A site built from both helix and strand poses a double chemical problem. The strand's backbone needs hydrogen-bond partners in the right geometry, while the surrounding side chains mix greasy surfaces that favor burial with charges that resist it. We meet such a site on a bacterial YCII-related domain-containing protein, and our binder is a nanobody. Every structure and every effect on binding here is computed, and none is measured.

Here is the target: MPFMVLAYDGKDAEAPVRRQGARPAHFARVAPEAESGRLLIGGPLTDADGRMIGSMMVLDLPDEAAVHAWLADDPYVRQEVWKDISILPFQVAPLKYRPLSTG

And here is the starting nanobody: EVQLVESGGGLVQAGGSLRLSCAASGFTFSLNAMTWYRQAPGKEREWVAAISSSGSTNYADSVKGRFTISRDNSKNTVYLQMNSLKPEDTAVYYCNVFLYKEEHKFRLYWGQGTQVTVSS

We number each chain sequentially, without an antibody numbering scheme, and mutations are always in the binder. At the start, its CDR3 residues H104, F106 and L108 pair backbone to backbone with the target's strand at I87, I85 and K83. Its framework residues Y37, R45, W47 and W110 meet the target's A72, V77, R78 and E80. This is our working design until a variant improves on it.

Given H104L and K105V in CDR3, the model expects greatly diminished binding. H104 normally hydrogen-bonds to the backbone of target I87 and leans on target L88, while K105 only grazes the strand. The variant cannot be placed reliably, so we can only suspect that this segment tolerates two greasy replacements poorly.

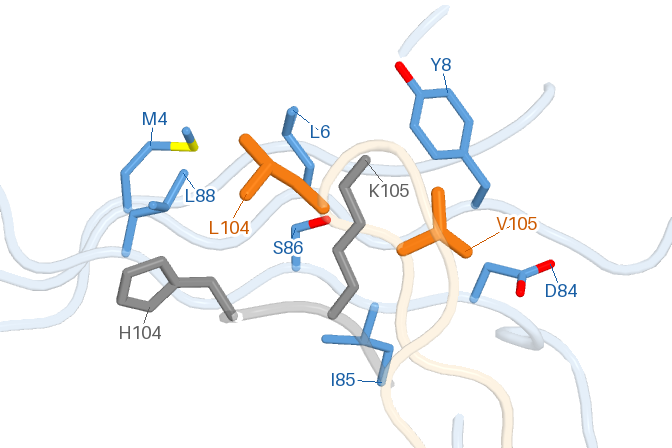
H104L and K105V are laid onto the earlier design's pose near target D84, I85, S86 and L88, with old side chains gray, new ones orange and target residues blue. Each close-up shows one of several predicted models, with close polar atoms joined by dashes; the text goes by what most predictions agree on, which may be fewer bonds.

F106N with L108Y makes predicted binding much weaker, and again no dependable complex emerges. The original side chains cover the target's I87, I85 and V77. A small polar amide and a bulky phenol plausibly make a poor lid for that hydrophobic surface.

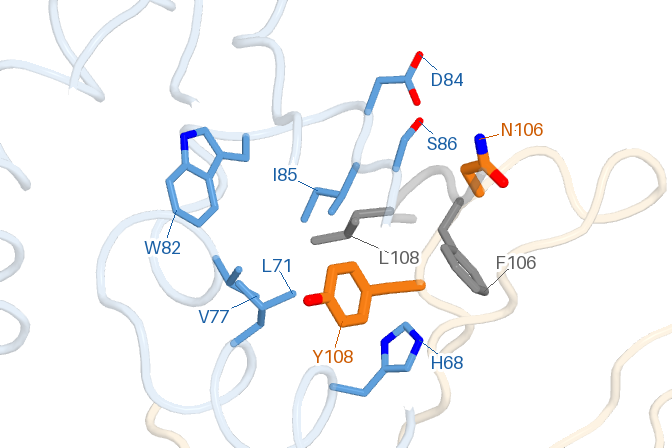
F106N and L108Y are shown with target H68, L71, V77, W82 and I85.

If we introduce A33L in CDR1 with F98L and Y100R in CDR3, the predicted verdict is improvement. Y100 has no steady partner, whereas R100 forms a salt bridge with E64 on the target's helix. L98 keeps only target H68, giving up the phenylalanine's contacts with L71, A72 and V77, and L33 just brushes H68. The charge pair is an attractive explanation, though the mutations arrive together. All three enter the working design.

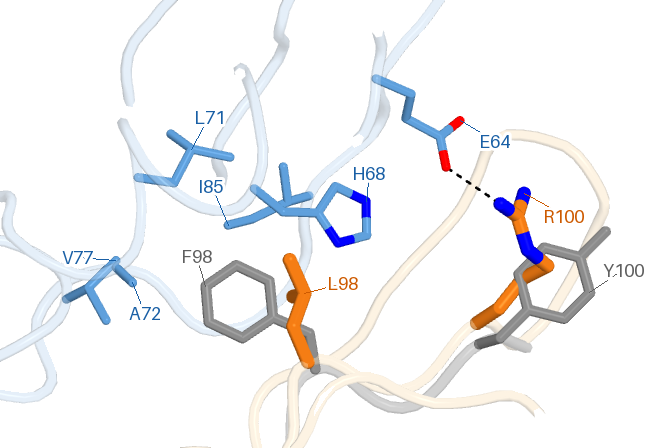
F98L and Y100R appear beside target E64, H68, L71, A72 and V77.

Now take N32V and M34T in CDR1, which improve predicted affinity. Unlike the asparagine, V32 rests against target H68, and L33 now settles there too. Position 34 has no steady contact either way. Binder F106 leaves H68 and joins L108 against target I85. Nonpolar cover for the histidine ring may be what helps, and we carry both mutations forward.

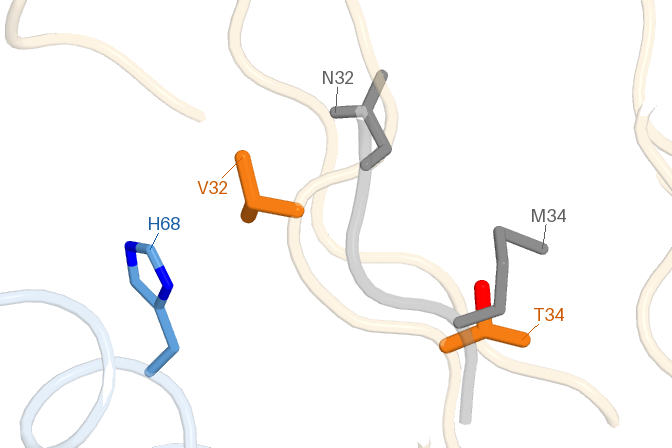
N32V and M34T are shown with target H68.

Introducing V32Y, F106Y and L108V sharply lowers predicted binding. Y32 loses target H68, and the shorter V108 touches target K83 in place of V77 and I85. Y106 gains a hydrogen bond to target E64, but R100's salt bridge to that glutamate disappears. The new bond seems poor compensation.

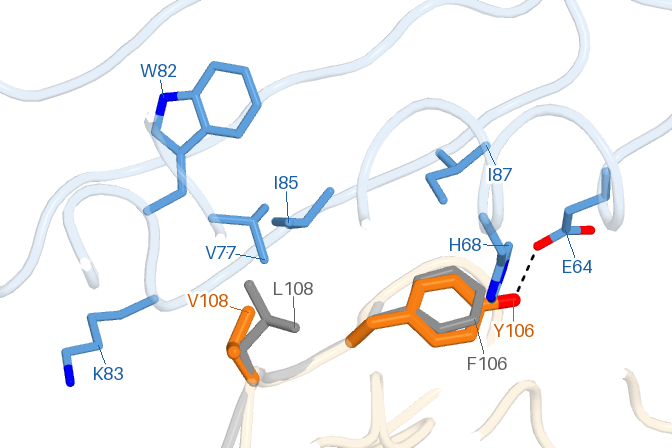
F106Y and L108V sit among target E64, H68, V77, K83, I85 and I87.

Given L33P and L98N, we expect binding to be greatly diminished. Both leucines lie against target H68. P33 lets go, as does neighboring V32, while N98 hydrogen-bonds to the histidine instead. This suggests that a polar contact cannot replace nonpolar cover, although proline may also distort CDR1.

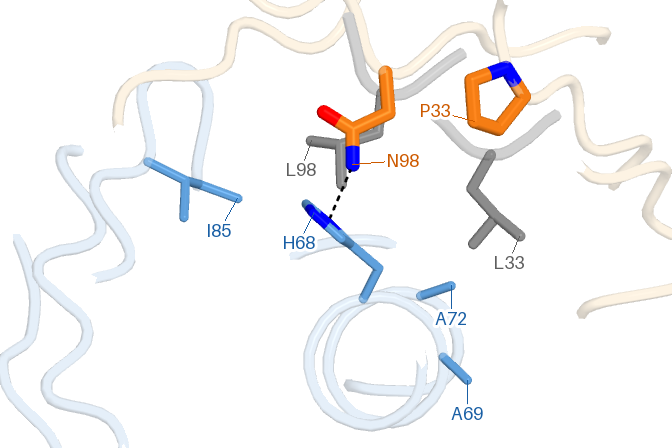
L33P and L98N are drawn with target H68, A69, A72 and I85.

L31I in CDR1 with S53K in CDR2 makes predicted binding stronger. Neither position touches the target steadily, before or after. Binder W110 regains a contact with target V77, but the contacts do not explain how these mutations help. Both join the working design.

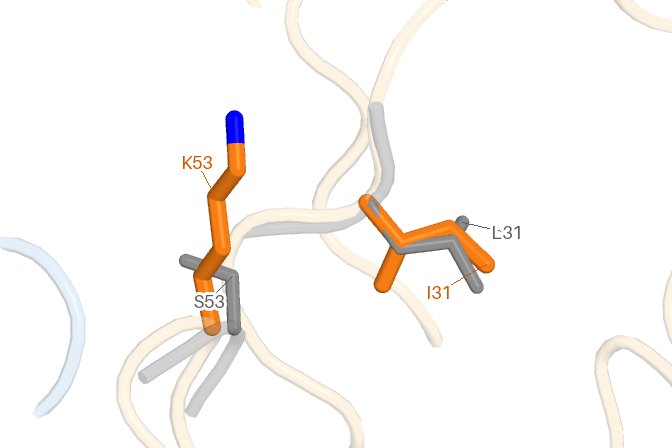
L31I and S53K are shown with no target residue close enough to draw.

If F106L and L108Q go in, the computed verdict is severe impairment, with no trustworthy placement of the binder. We lose an aromatic ring over target I85 and I87 and put an amide where leucine meets target V77. Both changes probably weaken the hydrophobic patch.

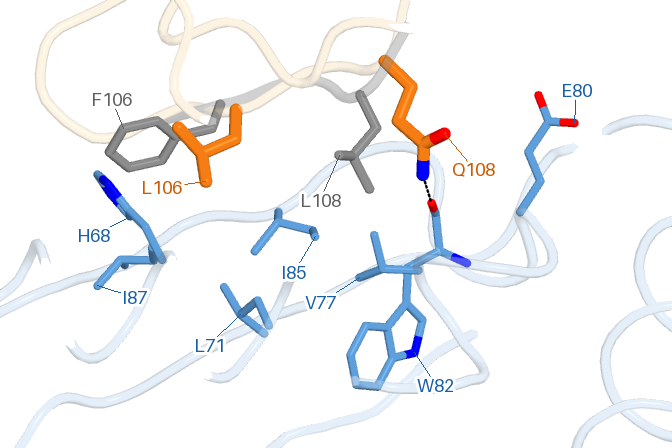
F106L and L108Q appear near target V77, W82, I85 and I87.

Consider F106Y with L108F, which greatly weakens predicted affinity. Y106 adds hydrogen bonds to target E64 and H68, and F108 extends to target W82. But F108 loses the backbone pairing with target K83, and framework Y37 shifts its hydrogen bond from target A72 to V77 and R78. The extra bulk appears to push the binder out of position.

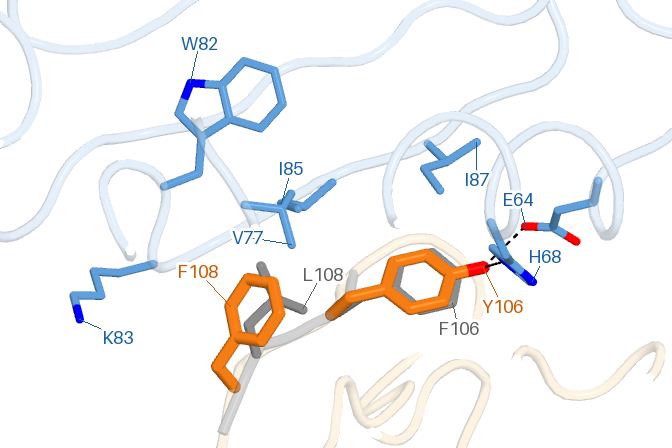
F106Y and L108F are shown with target E64, H68, V77, W82, K83 and I85.

Introducing L33Y, R107K and L108I lowers predicted binding. Y33 reaches target A69 as well as H68, while V32 loses H68. K107 keeps the salt bridge to target D84 but lacks arginine's close fit against K83 and D84. I108 retains leucine's contacts and adds target W82. Even modest substitutions may disturb the fit, though we cannot single one out.

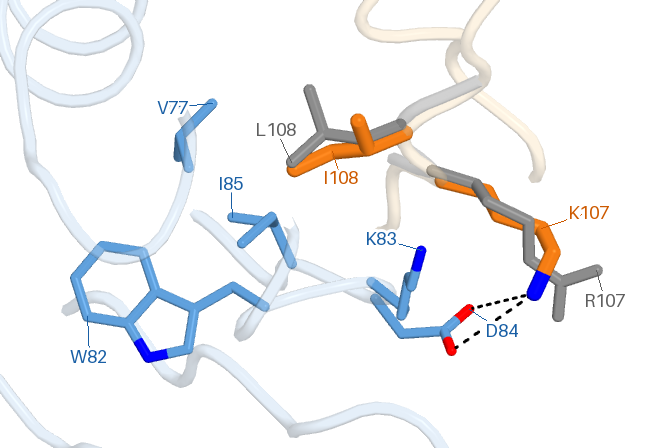
R107K and L108I lie beside target V77, W82, K83, D84 and I85.

Given L98G, H104L and F106L, the model expects binding to fall steeply. Glycine leaves nothing to touch target H68. L104 still meets target L88 but loses the hydrogen bonds to I87. L106 keeps its backbone pairing with target I85, yet no longer covers I85 or I87. Partial strand pairing is apparently insufficient once side-chain support goes.

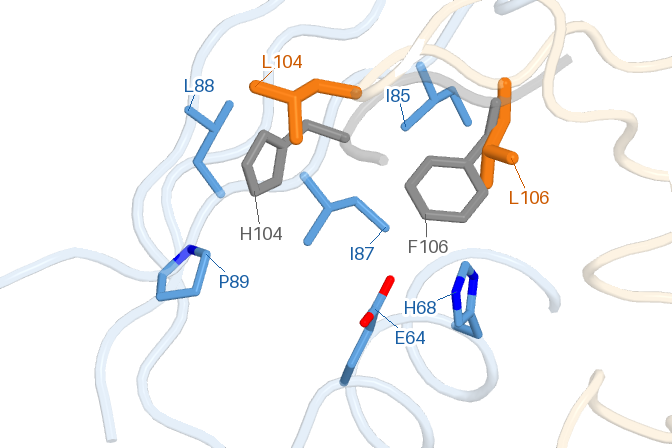
H104L and F106L are drawn with target I85, I87, L88 and P89.

V32P with the CDR2 mutation N58T makes predicted binding weaker. P32 loses valine's contact with target H68, and F106 shifts from target I85 toward that histidine. Position 58 has no steady partner in either form, so the proline is the likelier cause.

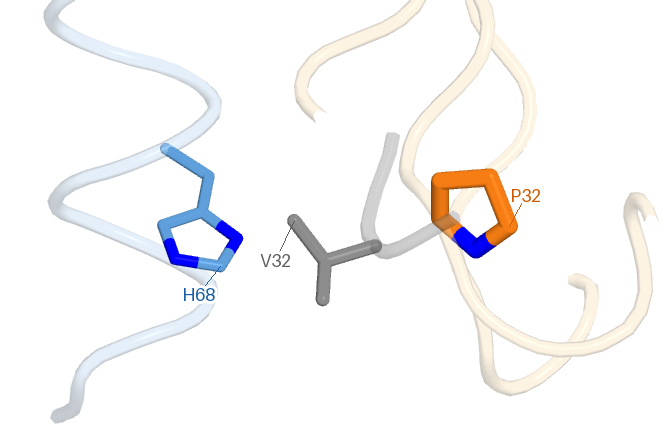
V32P is shown beside target H68.

If we make V32H, R107N and L108R, the predicted verdict is heavy impairment, and the complex has no reliable arrangement. Chemically, we remove valine from target H68, take away the charge that pairs with target D84, and put a charge where leucine meets target V77 and I85. Any of these could be costly.

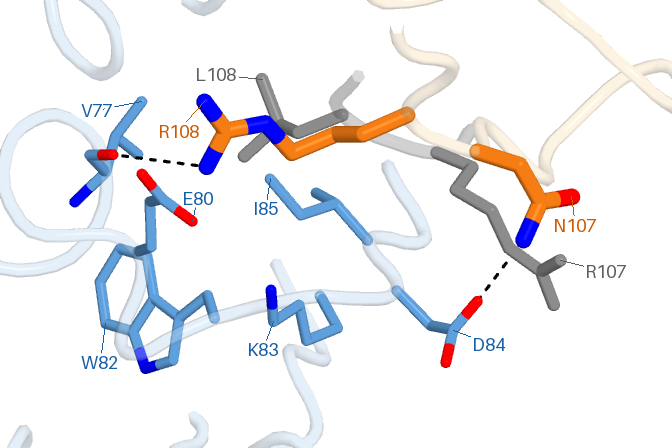
R107N and L108R appear among target V77, K83, D84 and I85.

Now take L98F, R100K and L108V, which weaken predicted affinity. F98 recovers its broad contact with target L71, A72 and V77. However, K100 makes no salt bridge with target E64, and V108 again misses target V77 and I85. Positive charge alone seems insufficient at position 100, where arginine's reach may matter.

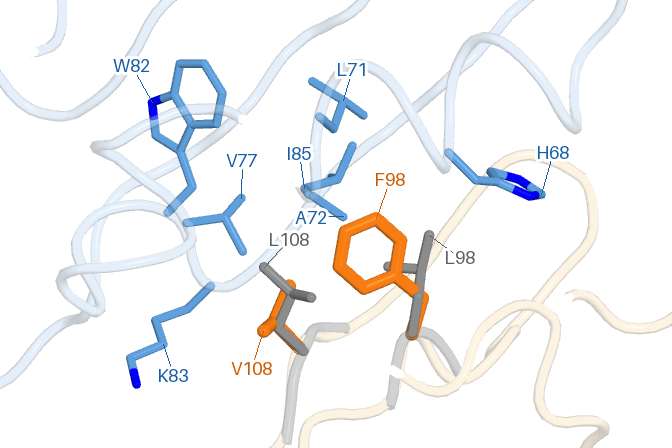
L98F and L108V are shown with target H68, L71, A72, V77, K83 and I85.

Introducing R100Y and F106I lowers predicted binding substantially. Y100 trades the salt bridge for hydrogen bonds to target E64 and H68. I106 preserves the backbone pairing and touches target I87, but loses side-chain contact with I85. Neutral bonds and a smaller hydrophobe look like a poor exchange.

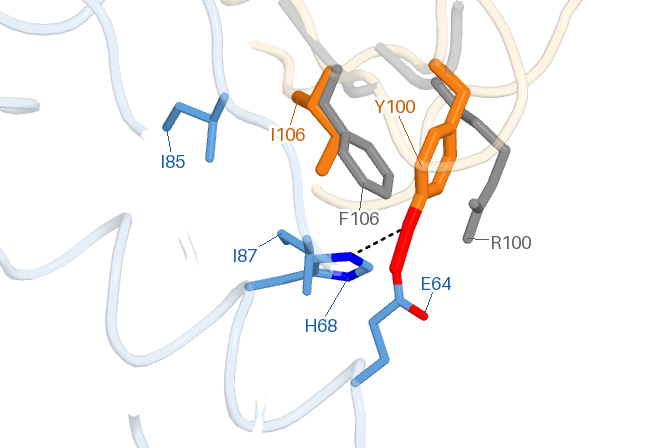
R100Y and F106I sit near target E64, H68, I85 and I87.

Given T35A in CDR1 and L98Y, we expect greatly diminished binding. A35 gives up a faint contact with target A72. Y98 leaves target H68 to touch L71 and hydrogen-bond to the backbone of A72, while F106 slips off target I85. The larger, more polar side chain may be rearranging the hydrophobic center.

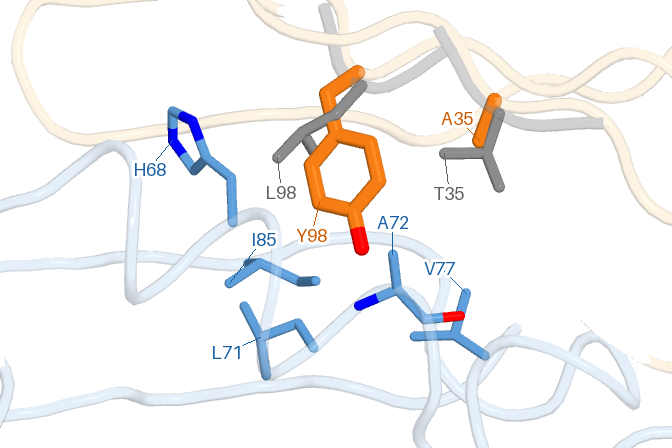
T35A and L98Y are drawn with target H68, L71, A72, V77 and I85.

R100Y with H104W makes predicted binding weaker. This time Y100 finds no steady partner, so the salt bridge to target E64 goes unreplaced. W104 keeps the backbone pairing with target I87 and spreads across L88 and P89, but lacks histidine's additional hydrogen bond. The wider contact apparently does not repay those losses.

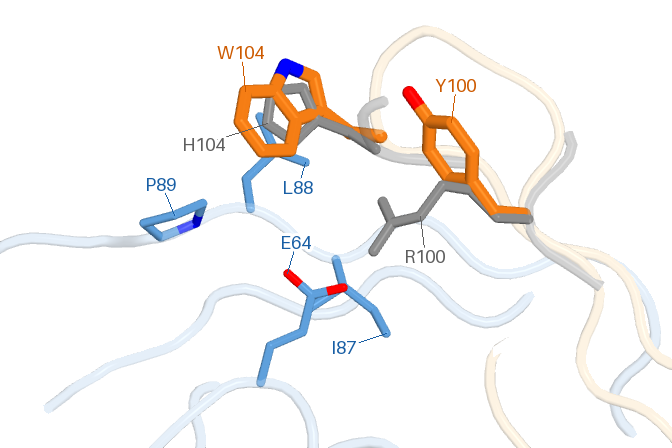
R100Y and H104W appear with target E64, I87, L88 and P89.

Our best design therefore carries L31I, N32V, A33L, M34T, S53K, F98L and Y100R. It is predicted to bind far better than the start, with a confidently modelled interface.

Here is its sequence: EVQLVESGGGLVQAGGSLRLSCAASGFTFSIVLTTWYRQAPGKEREWVAAISKSGSTNYADSVKGRFTISRDNSKNTVYLQMNSLKPEDTAVYYCNVLLRKEEHKFRLYWGQGTQVTVSS

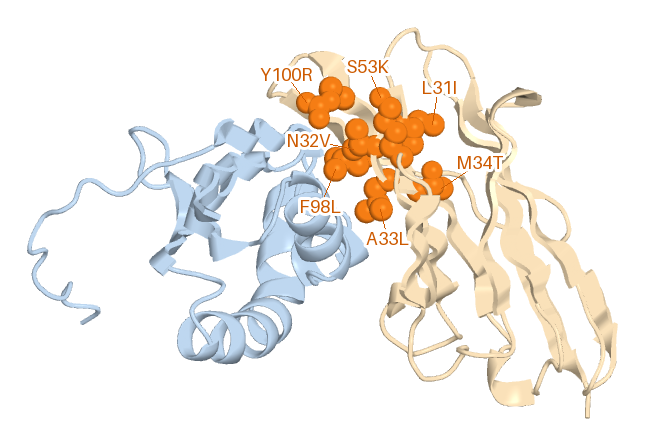
The final complex shows the target in pale blue, the binder in pale orange and the side chains that differ from the start as orange spheres.

So what does this target want? Because the mutations come in groups, our preferences for individual positions remain inferences. Along the target's strand, the predictions favor backbone pairing from binder H104, F106 and L108. They favor histidine at 104 for its additional hydrogen bond, phenylalanine at 106 over target I85 and I87, and leucine at 108 against target V77 and I85.

Around target H68, they favor the aliphatic side chains of V32, L33 and L98. Arginines suit the flanking acids, with R100 facing target E64 and R107 facing target D84. The unchanged framework residues Y37, R45, W47 and W110 complete the hold on target A72, V77, R78 and E80.

The predictions argue against proline at 32 or 33, against polar groups or glycine at 98, and against replacing F106 or L108, even with close relatives. Above all, they discourage buying extra hydrogen bonds or bulk at the expense of the hydrophobic fit, the strand pairing or the salt bridges.